# Designing an antibody Fv against a Collinsella DUF6036 nucleotidyltransferase

The target is a DUF6036 family nucleotidyltransferase from Collinsella, possibly just one domain of the protein.

Target sequence: MEDLAVMKLYAFRPNDIIDLHSQAFVDRLDWGLLERLIFDEGEALASSPSERSYQEMVCAYRQYKKEVLG

The site centers on a largely helical stretch from Phe12 to Gln23, where nonpolar Pro14, Ile17 and Ile18 alternate with polar Arg13, Asn15, Asp19 and His21. A loop around Ser50 and a later helix carrying Glu67 flank it.

Starting Fv: VH: QVQLVQSGAEVKKPGASVKVSCKASGYTFTNYYMHWVRQAPGQGLEWMGTIDPYNGNTNYAQKFQGRVSMTRDTSTSTVYMELSSLRYEDTAVYYCARDAYDYDSSSYPSAALTFDYWGQGTLVTVSS VL: QSVLTQPASVSGSPGQSITISCTGTSSKDVNLNFVSWYQQHPGKAPKLMIYEVSKRPSGVSSRFSGSKSGNTASLTISGLQAEDEADYYCFSLDRREGLVFGGGTKLTVL

A model of the two together, with the target as the first chain:
Amino acid sequence: MEDLAVMKLYAFRPNDIIDLHSQAFVDRLDWGLLERLIFDEGEALASSPSERSYQEMVCAYRQYKKEVLG
Amino acid sequence: QVQLVQSGAEVKKPGASVKVSCKASGYTFTNYYMHWVRQAPGQGLEWMGTIDPYNGNTNYAQKFQGRVSMTRDTSTSTVYMELSSLRYEDTAVYYCARDAYDYDSSSYPSAALTFDYWGQGTLVTVSS
Amino acid sequence: QSVLTQPASVSGSPGQSITISCTGTSSKDVNLNFVSWYQQHPGKAPKLMIYEVSKRPSGVSSRFSGSKSGNTASLTISGLQAEDEADYYCFSLDRREGLVFGGGTKLTVL
């Protein structure tokens, strides 16, 4: 679940945005585990040159968290 | 010059299927998601789903899950929307609309989920 | 019944300003940061007027502006002209219903 969230935050395509903001997806996230994954291991999880850099992914995450949690 | 040209009007019977095409030109076809939006006569707009033409991945509105299929042909820069088990309430104008998100863009927010160009619409009439 | 509620109609005189509202059922469910607005003349496809709350695409008049407050987004048209007579739709992301349009607002220029 949280690994999938990191992959979607790296890609951040229209499908990823729809999924990340769905109630079913948000309700299943362990936010503590997700943050640990992002900040401890997240740079190593980058998988494609067409995706965001780690720094861009972290920026997308912070905006996403603000939009979802308030 | 971005253009989205759709196939012509269709008349179908209840229970049949319809497949509407949307041919794109004037931009890199695989860089931009394509959405389908319909409008019943005298009614508002209704989002049906989207397709990533790069890899063919789709996301469908829950209402249409199981009845809609979106595909693409990259060699002709064309997306398709097929709606099966047609009912009278499926009578509508069906639009393709390009997502403004550019696959090569690195910026966030990236204008994703914004429909910057639309096809001319395809009337599908479901009638006995 | 859309999760984005718009008035069925609004009207104004040439030269005036009007505002069209788009209200979500809950600020927790509707993410109005993604809101976009579309103009549709009879028999034509919709045209993008505003995206991401307040941004105007190239070629759209500065008479059109957007804003949000709480769970309501607003489209404002200043210097109202006859050609502004059309249907207007808001569109955004709802956590429960996904991508949704508002019910639409018919603008009449008197």

Numbering runs sequentially along each chain, and residues named without an antibody chain belong to the target. At the outset, the heavy chain covers Arg13 and Pro14, the light chain covers His21 and Gln23, and both meet Ile18. All structures and binding outcomes here are computed, and none has been tested by experiment.

## Design 1

With heavy-chain D99A and L113F and light-chain N33Q, the Fv is predicted to bind much more weakly than the starting design. Heavy-chain Asp99 originally rests against target Pro14, and heavy-chain Leu113 against Pro14, Ile17 and Ile18, while light-chain Asn33 only grazes Glu67. A rigid phenyl ring may fit that nonpolar patch poorly, but the variant has no reliable pose to check. The starting design remains the current lead.

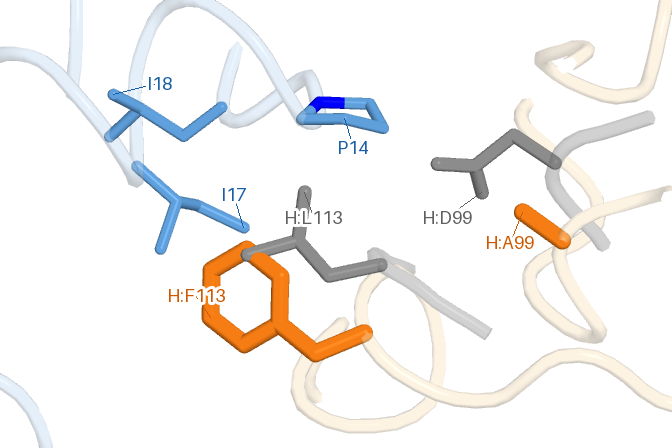
Heavy-chain L113F and D99A near target Pro14, Ile17 and Ile18, with old side chains gray, new ones orange and target residues blue. Dashes in these pictures mark polar contacts in a single prediction; the text counts only contacts that most of the models share.

## Design 2

Heavy-chain Y33M and D99F, together with light-chain N31R, lower predicted affinity. In the current lead, heavy-chain Tyr33 lies across Arg13, Pro14 and Asn15, and light-chain Asn31 skims His21 and Glu67. The new placement is uncertain, although exchanging heavy-chain Asp99 for a bulky ring could crowd Pro14.

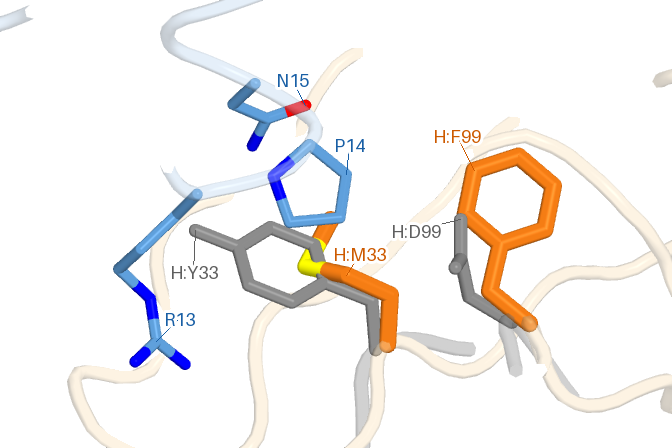
Heavy-chain Y33M and D99F beside target Arg13, Pro14 and Asn15.

## Design 3

Combining heavy-chain Y33D and L113P with light-chain L93R makes predicted affinity fall sharply. The original residues supply nonpolar contact from Arg13 to His21, the latter through light-chain Leu93. No dependable pose emerges, but burying charges here would be costly, and proline could distort CDR-H3.

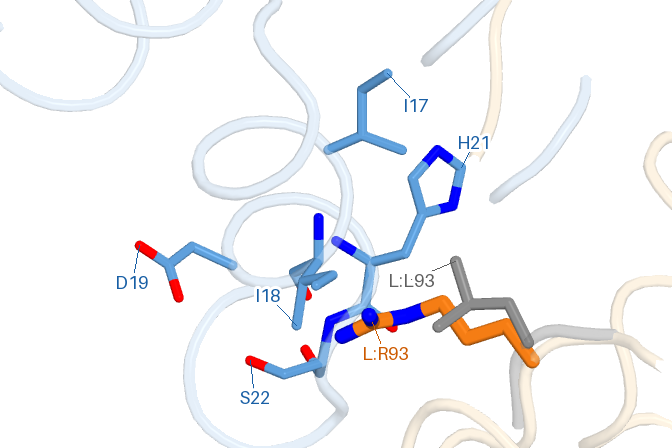
Light-chain L93R, with the variant laid onto the earlier design's pose, near target Ile17, Ile18, Asp19, His21 and Ser22.

## Design 4

Heavy-chain N55D, D99S and S106R give a far weaker predicted binder. Heavy-chain Asn55 has no persistent contact to lose, and heavy-chain Ser106 only brushes Arg52 and Glu56. The variant cannot be placed with confidence. Suspicion falls on the replacement of heavy-chain Asp99 beside Pro14, though the new arginine might also repel target Arg52.

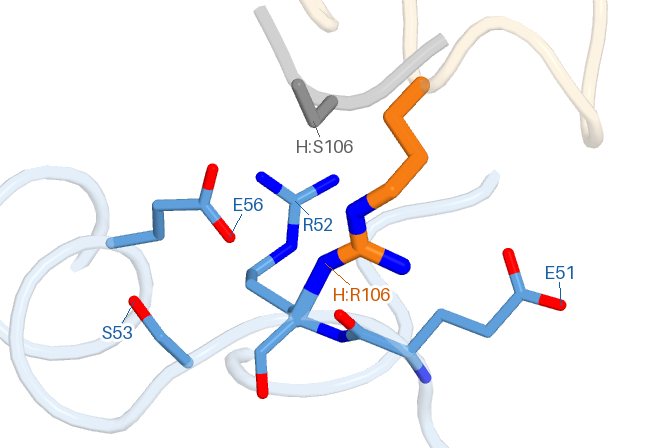
Heavy-chain S106R near target Glu51, Arg52, Ser53 and Glu56.

## Design 5

With heavy-chain Y33A and N57D and light-chain R96K, the Fv is predicted to bind more tightly. Heavy-chain Ala33 retains only the Pro14 contact of the tyrosine. Heavy-chain Asp57 hydrogen-bonds through its backbone to Asn15, which the asparagine hardly reached, and light-chain Lys96 picks up Gln23.

In the heavy chain, Thr50 and Asn59 now engage Asn15 and Tyr54 meets Arg13, while Tyr101 leaves Arg13 and Tyr103 loses its hydrogen bond to Ser50. Removing the ring at position 33 may let CDR-H2 settle closer, though no substitution is tested alone. All three carry forward into the new lead.

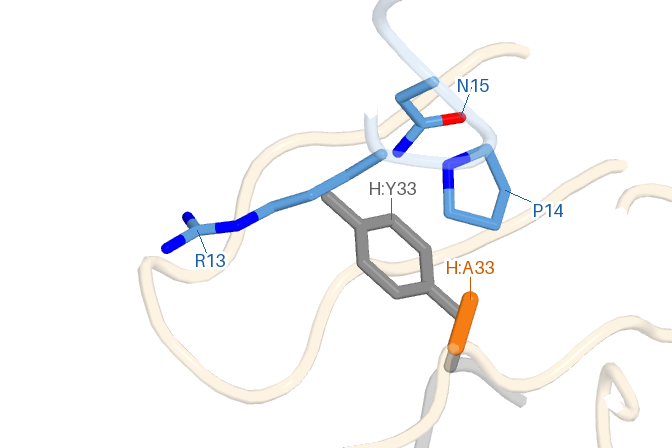
Heavy-chain Y33A beside target Arg13, Pro14 and Asn15.

## Design 6

Predicted affinity falls with heavy-chain N55D, N59D and P109S. Heavy-chain Asn59 hydrogen-bonds to Asn15 and Asp19 and touches Ile18. Aspartate gives up those contacts and sets a negative charge near Asp19, a plausible penalty. Heavy-chain Ser109 also loses the proline's contact with Phe12, while position 55 stays marginal.

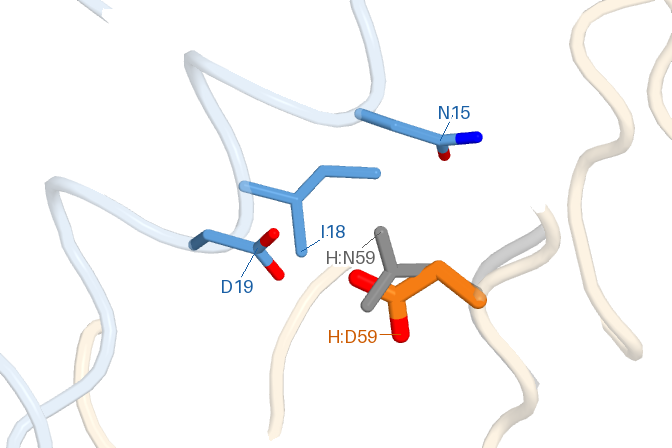
Heavy-chain N59D near target Asn15, Ile18 and Asp19.

## Design 7

Heavy-chain A33W and L113M plus light-chain R95N are predicted to weaken binding greatly. There is no trustworthy pose, so the cause is open. Tryptophan puts a large ring where alanine meets Pro14, methionine replaces the branched leucine against Pro14 and Ile18, and asparagine cannot reproduce the salt bridge from light-chain Arg95 to Asp27.

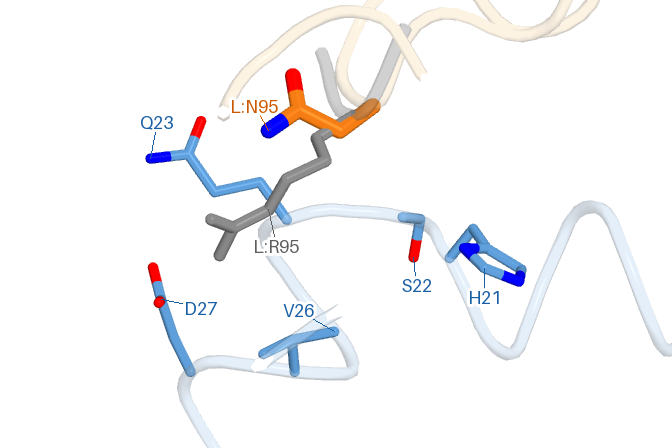
Light-chain R95N near target His21, Ser22, Gln23, Val26 and Asp27.

## Design 8

The design carrying heavy-chain N59D and L113Y and light-chain R95T is predicted to bind much more weakly. Heavy-chain Asp59 keeps only Ile18, and light-chain Thr95 holds Gln23 but loses the Asp27 salt bridge. Heavy-chain Tyr113 hydrogen-bonds to the backbone of Pro14 and Ile18, yet heavy-chain Asp99 leaves Pro14 and light-chain Phe34 leaves Ile17. The larger ring may gain its bonds by displacing its neighbors.

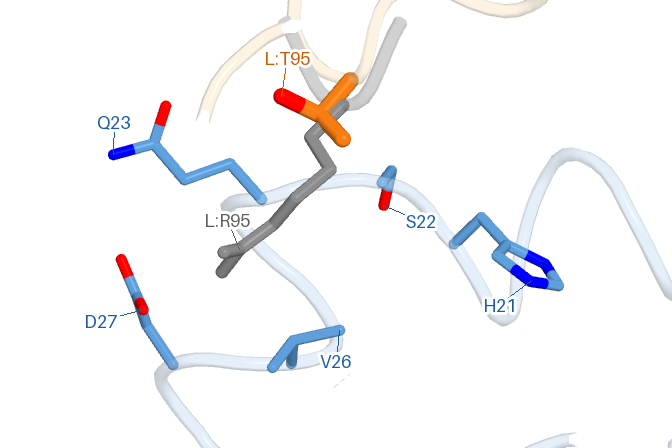
Light-chain R95T alongside target His21, Ser22, Gln23, Val26 and Asp27.

## Design 9

Heavy-chain T58A, D99L and P109K bring a steep fall in predicted affinity. Position 58 remains at the edge of Asn15, and heavy-chain Leu99 still touches Pro14. Heavy-chain Lys109 meets Gln63 where the proline met Phe12, and heavy-chain Leu113 loses Ile18. These shifts look modest for so large a fall, so the aspartate or proline may also help shape CDR-H3.

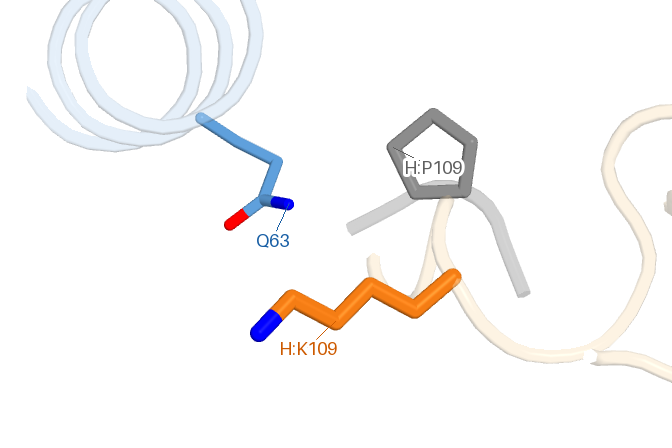
Heavy-chain P109K near target Gln63, with the old binder laid onto the new pose.

## Design 10

With heavy-chain D52W and Y103R and light-chain K96D, predicted affinity drops a long way. Heavy-chain Trp52 touches Arg13 but cannot replace the aspartate's salt bridge. Heavy-chain Arg103 loses the tyrosine's hold on Arg13 and Pro14, and light-chain Asp96 scarcely reaches Gln23. Several CDR-H2 contacts with Arg13 and Asn15 also go. Removing a negative charge and adding a positive one around Arg13 is a likely cause.

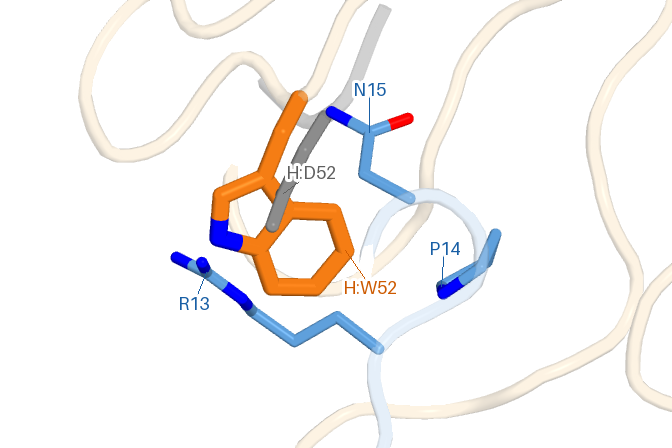
Heavy-chain D52W beside target Arg13, Pro14 and Asn15.

## Design 11

Heavy-chain Y54W and N59W with light-chain F34L yield much weaker predicted binding. Heavy-chain Trp54 preserves the Arg13 contact, but heavy-chain Trp59 loses the hydrogen bonds to Asn15 and Asp19, perhaps being too large to sit there. Light-chain Leu34 keeps Glu67 while surrendering the phenylalanine's contacts with Ile17 and His21.

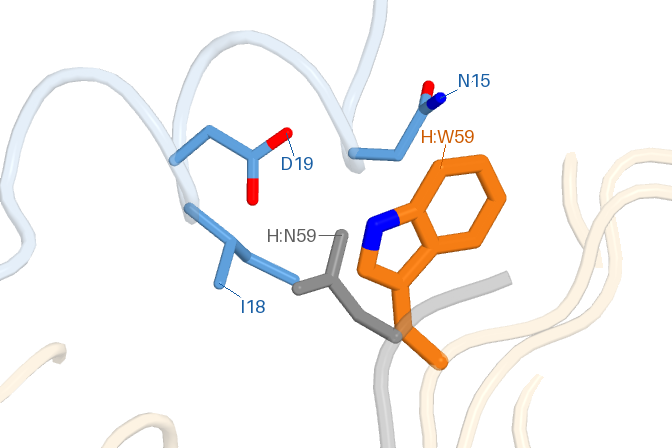
Heavy-chain N59W near target Asn15, Ile18 and Asp19.

## Design 12

Heavy-chain Y54L, T58V and N59T leave predicted affinity about the same. Heavy-chain Leu54 makes less contact with Arg13 than tyrosine does, and position 58 stays peripheral. Heavy-chain Thr59 loses Ile18 and Asp19 but still hydrogen-bonds to Asn15, suggesting that a small, neutral polar residue can suffice. Design 5 remains the current lead.

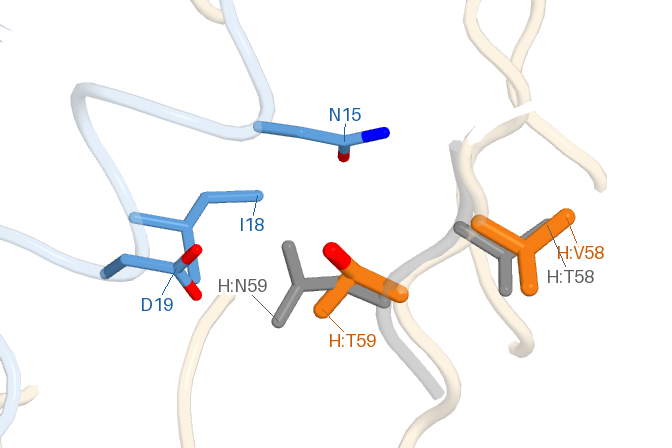
Heavy-chain N59T and T58V near target Asn15, Ile18 and Asp19.

## Design 13

Predicted affinity rises with heavy-chain Y32S and F115L and light-chain N31V. Light-chain Val31 sits against His21, which the asparagine only skimmed. Nearby, light-chain Leu93 gains Ile18 and light-chain Arg95 gains His21. A small nonpolar side chain plausibly suits the histidine ring, but the heavy-chain substitutions, which make no lasting target contact before or after, could contribute indirectly. This becomes the current lead, with all three retained.

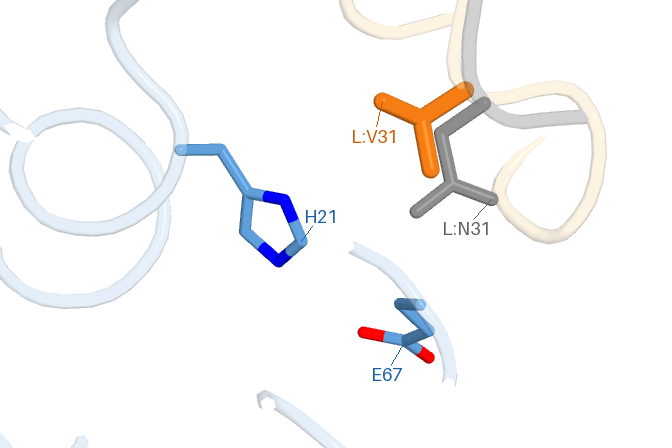
Light-chain N31V near target His21 and Glu67.

## Design 14

Heavy-chain N59E and Y103F with light-chain L93M are predicted to bind more weakly. Heavy-chain Glu59 still touches Asn15 and Ile18, but trades the asparagine's hydrogen bonds for a like charge near Asp19. Heavy-chain Phe103 lies along Arg13 and the Ser50 loop, lacking the hydroxyl to bond with the Ser50 backbone. Light-chain Met93 keeps the leucine's contacts, so the polar losses seem the likelier explanation.

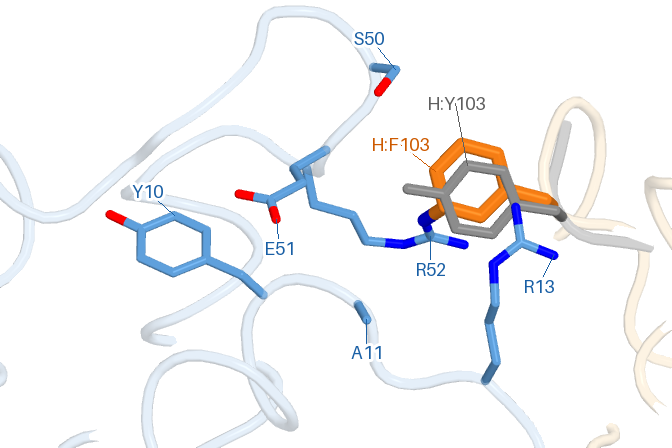
Heavy-chain Y103F among target Tyr10, Ala11, Arg13, Ser50, Glu51 and Arg52.

## Design 15

Pairing heavy-chain N59T and Y103F with light-chain R95W lowers predicted affinity. Heavy-chain Thr59 again keeps just its bond to Asn15, and heavy-chain Phe103 again lacks the Ser50 bond. Light-chain Trp95 holds Gln23 and reaches Val68, but loses the arginine's contact with His21 and its bond to the Glu67 backbone. Since Design 12 tolerates the threonine, the other two substitutions are more suspect.

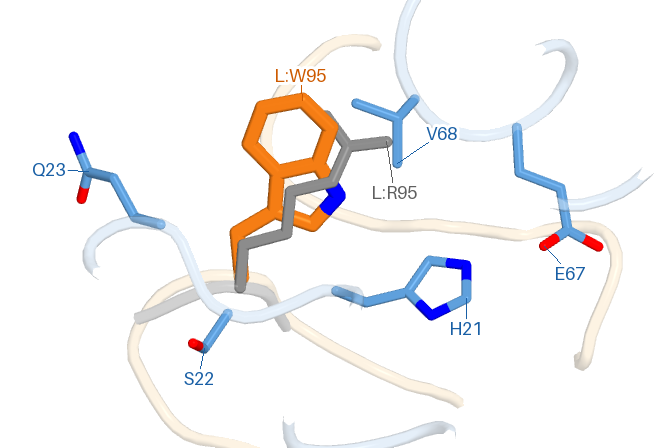
Light-chain R95W near target His21, Ser22, Gln23, Glu67 and Val68.

## Design 16

Heavy-chain D57Y and N59P plus light-chain L99V cut predicted affinity severely. Heavy-chain Tyr57 keeps the backbone bond to Asn15 and adds a hydrogen bond to Asp19. Heavy-chain Pro59, however, makes none of the asparagine's hydrogen bonds and may strain the strand, while light-chain Val99 hardly reaches the Ile18 that leucine covers. These losses appear to outweigh anything the tyrosine adds.

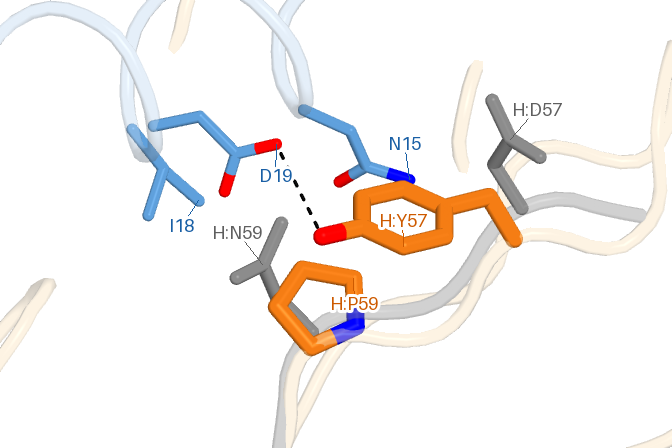
Heavy-chain N59P and D57Y near target Asn15, Ile18 and Asp19.

## Design 17

Light-chain F34H, R95S and K96R leave predicted affinity essentially unchanged. Light-chain His34 exchanges the phenylalanine's contacts with Ile17 and His21 for a hydrogen bond to Glu67, and light-chain Arg96 only grazes Gln23. Light-chain Ser95 loses His21 and Glu67 but keeps the backbone-to-backbone bond with Gln23, which may matter more than the side chain. The current lead stands.

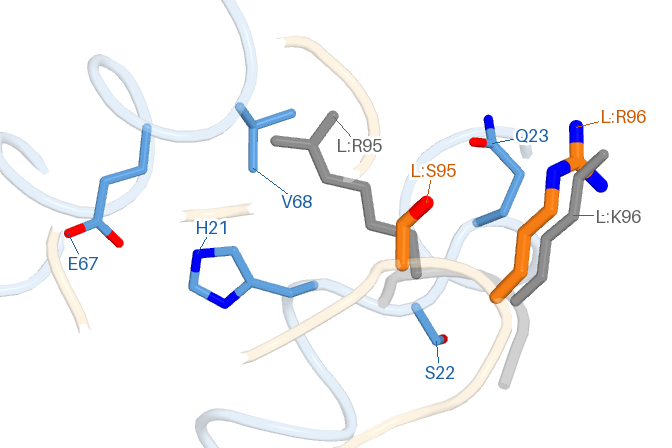
Light-chain R95S and K96R near target His21, Ser22, Gln23, Glu67 and Val68.

## The best design

Design 13 is the best overall, with a confidently modelled interface, and is predicted to bind far more tightly than the starting Fv. It carries heavy-chain Y32S, Y33A, N57D and F115L and light-chain N31V and R96K.

Final Fv: VH: QVQLVQSGAEVKKPGASVKVSCKASGYTFTNSAMHWVRQAPGQGLEWMGTIDPYNGDTNYAQKFQGRVSMTRDTSTSTVYMELSSLRYEDTAVYYCARDAYDYDSSSYPSAALTLDYWGQGTLVTVSS VL: QSVLTQPASVSGSPGQSITISCTGTSSKDVVLNFVSWYQQHPGKAPKLMIYEVSKRPSGVSSRFSGSKSGNTASLTISGLQAEDEADYYCFSLDRKEGLVFGGGTKLTVL

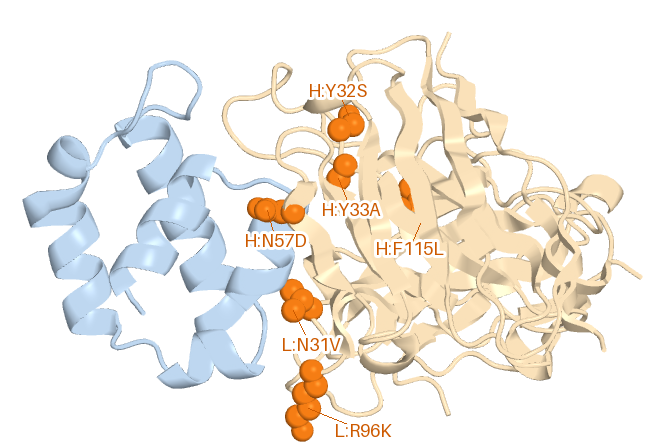
The whole final complex, with the target pale blue, the binder pale orange and side chains that differ from the start as orange spheres.

## What this target wants

Because the substitutions come in groups, preferences at single positions are inferences. Around target Pro14, Ile17 and Ile18, the predictions favor a close fit without extra bulk: alanine at heavy-chain 33 and leucine at heavy-chain 113 and light-chain 99. Every design that replaces heavy-chain Asp99 or Leu113 has lower predicted affinity.

At target Arg13, they favor a salt bridge from heavy-chain Asp52, along with heavy-chain Tyr103, which also bonds to the Ser50 backbone. Heavy-chain Pro109 is best kept against Phe12. Target Asn15 suits a backbone bond from heavy-chain 57 and a small, neutral hydrogen-bonding residue at heavy-chain 59, either asparagine or possibly threonine.

At target His21, the predictions favor nonpolar contact from light-chain Val31 and Leu93. Target Gln23 pairs with the backbone of light-chain 95, where the side chain seems more adaptable.

The changes to avoid are acidic residues, tryptophan or proline at heavy-chain 59 beside Asp19, positive charge near Arg13, and large rings crowding Pro14.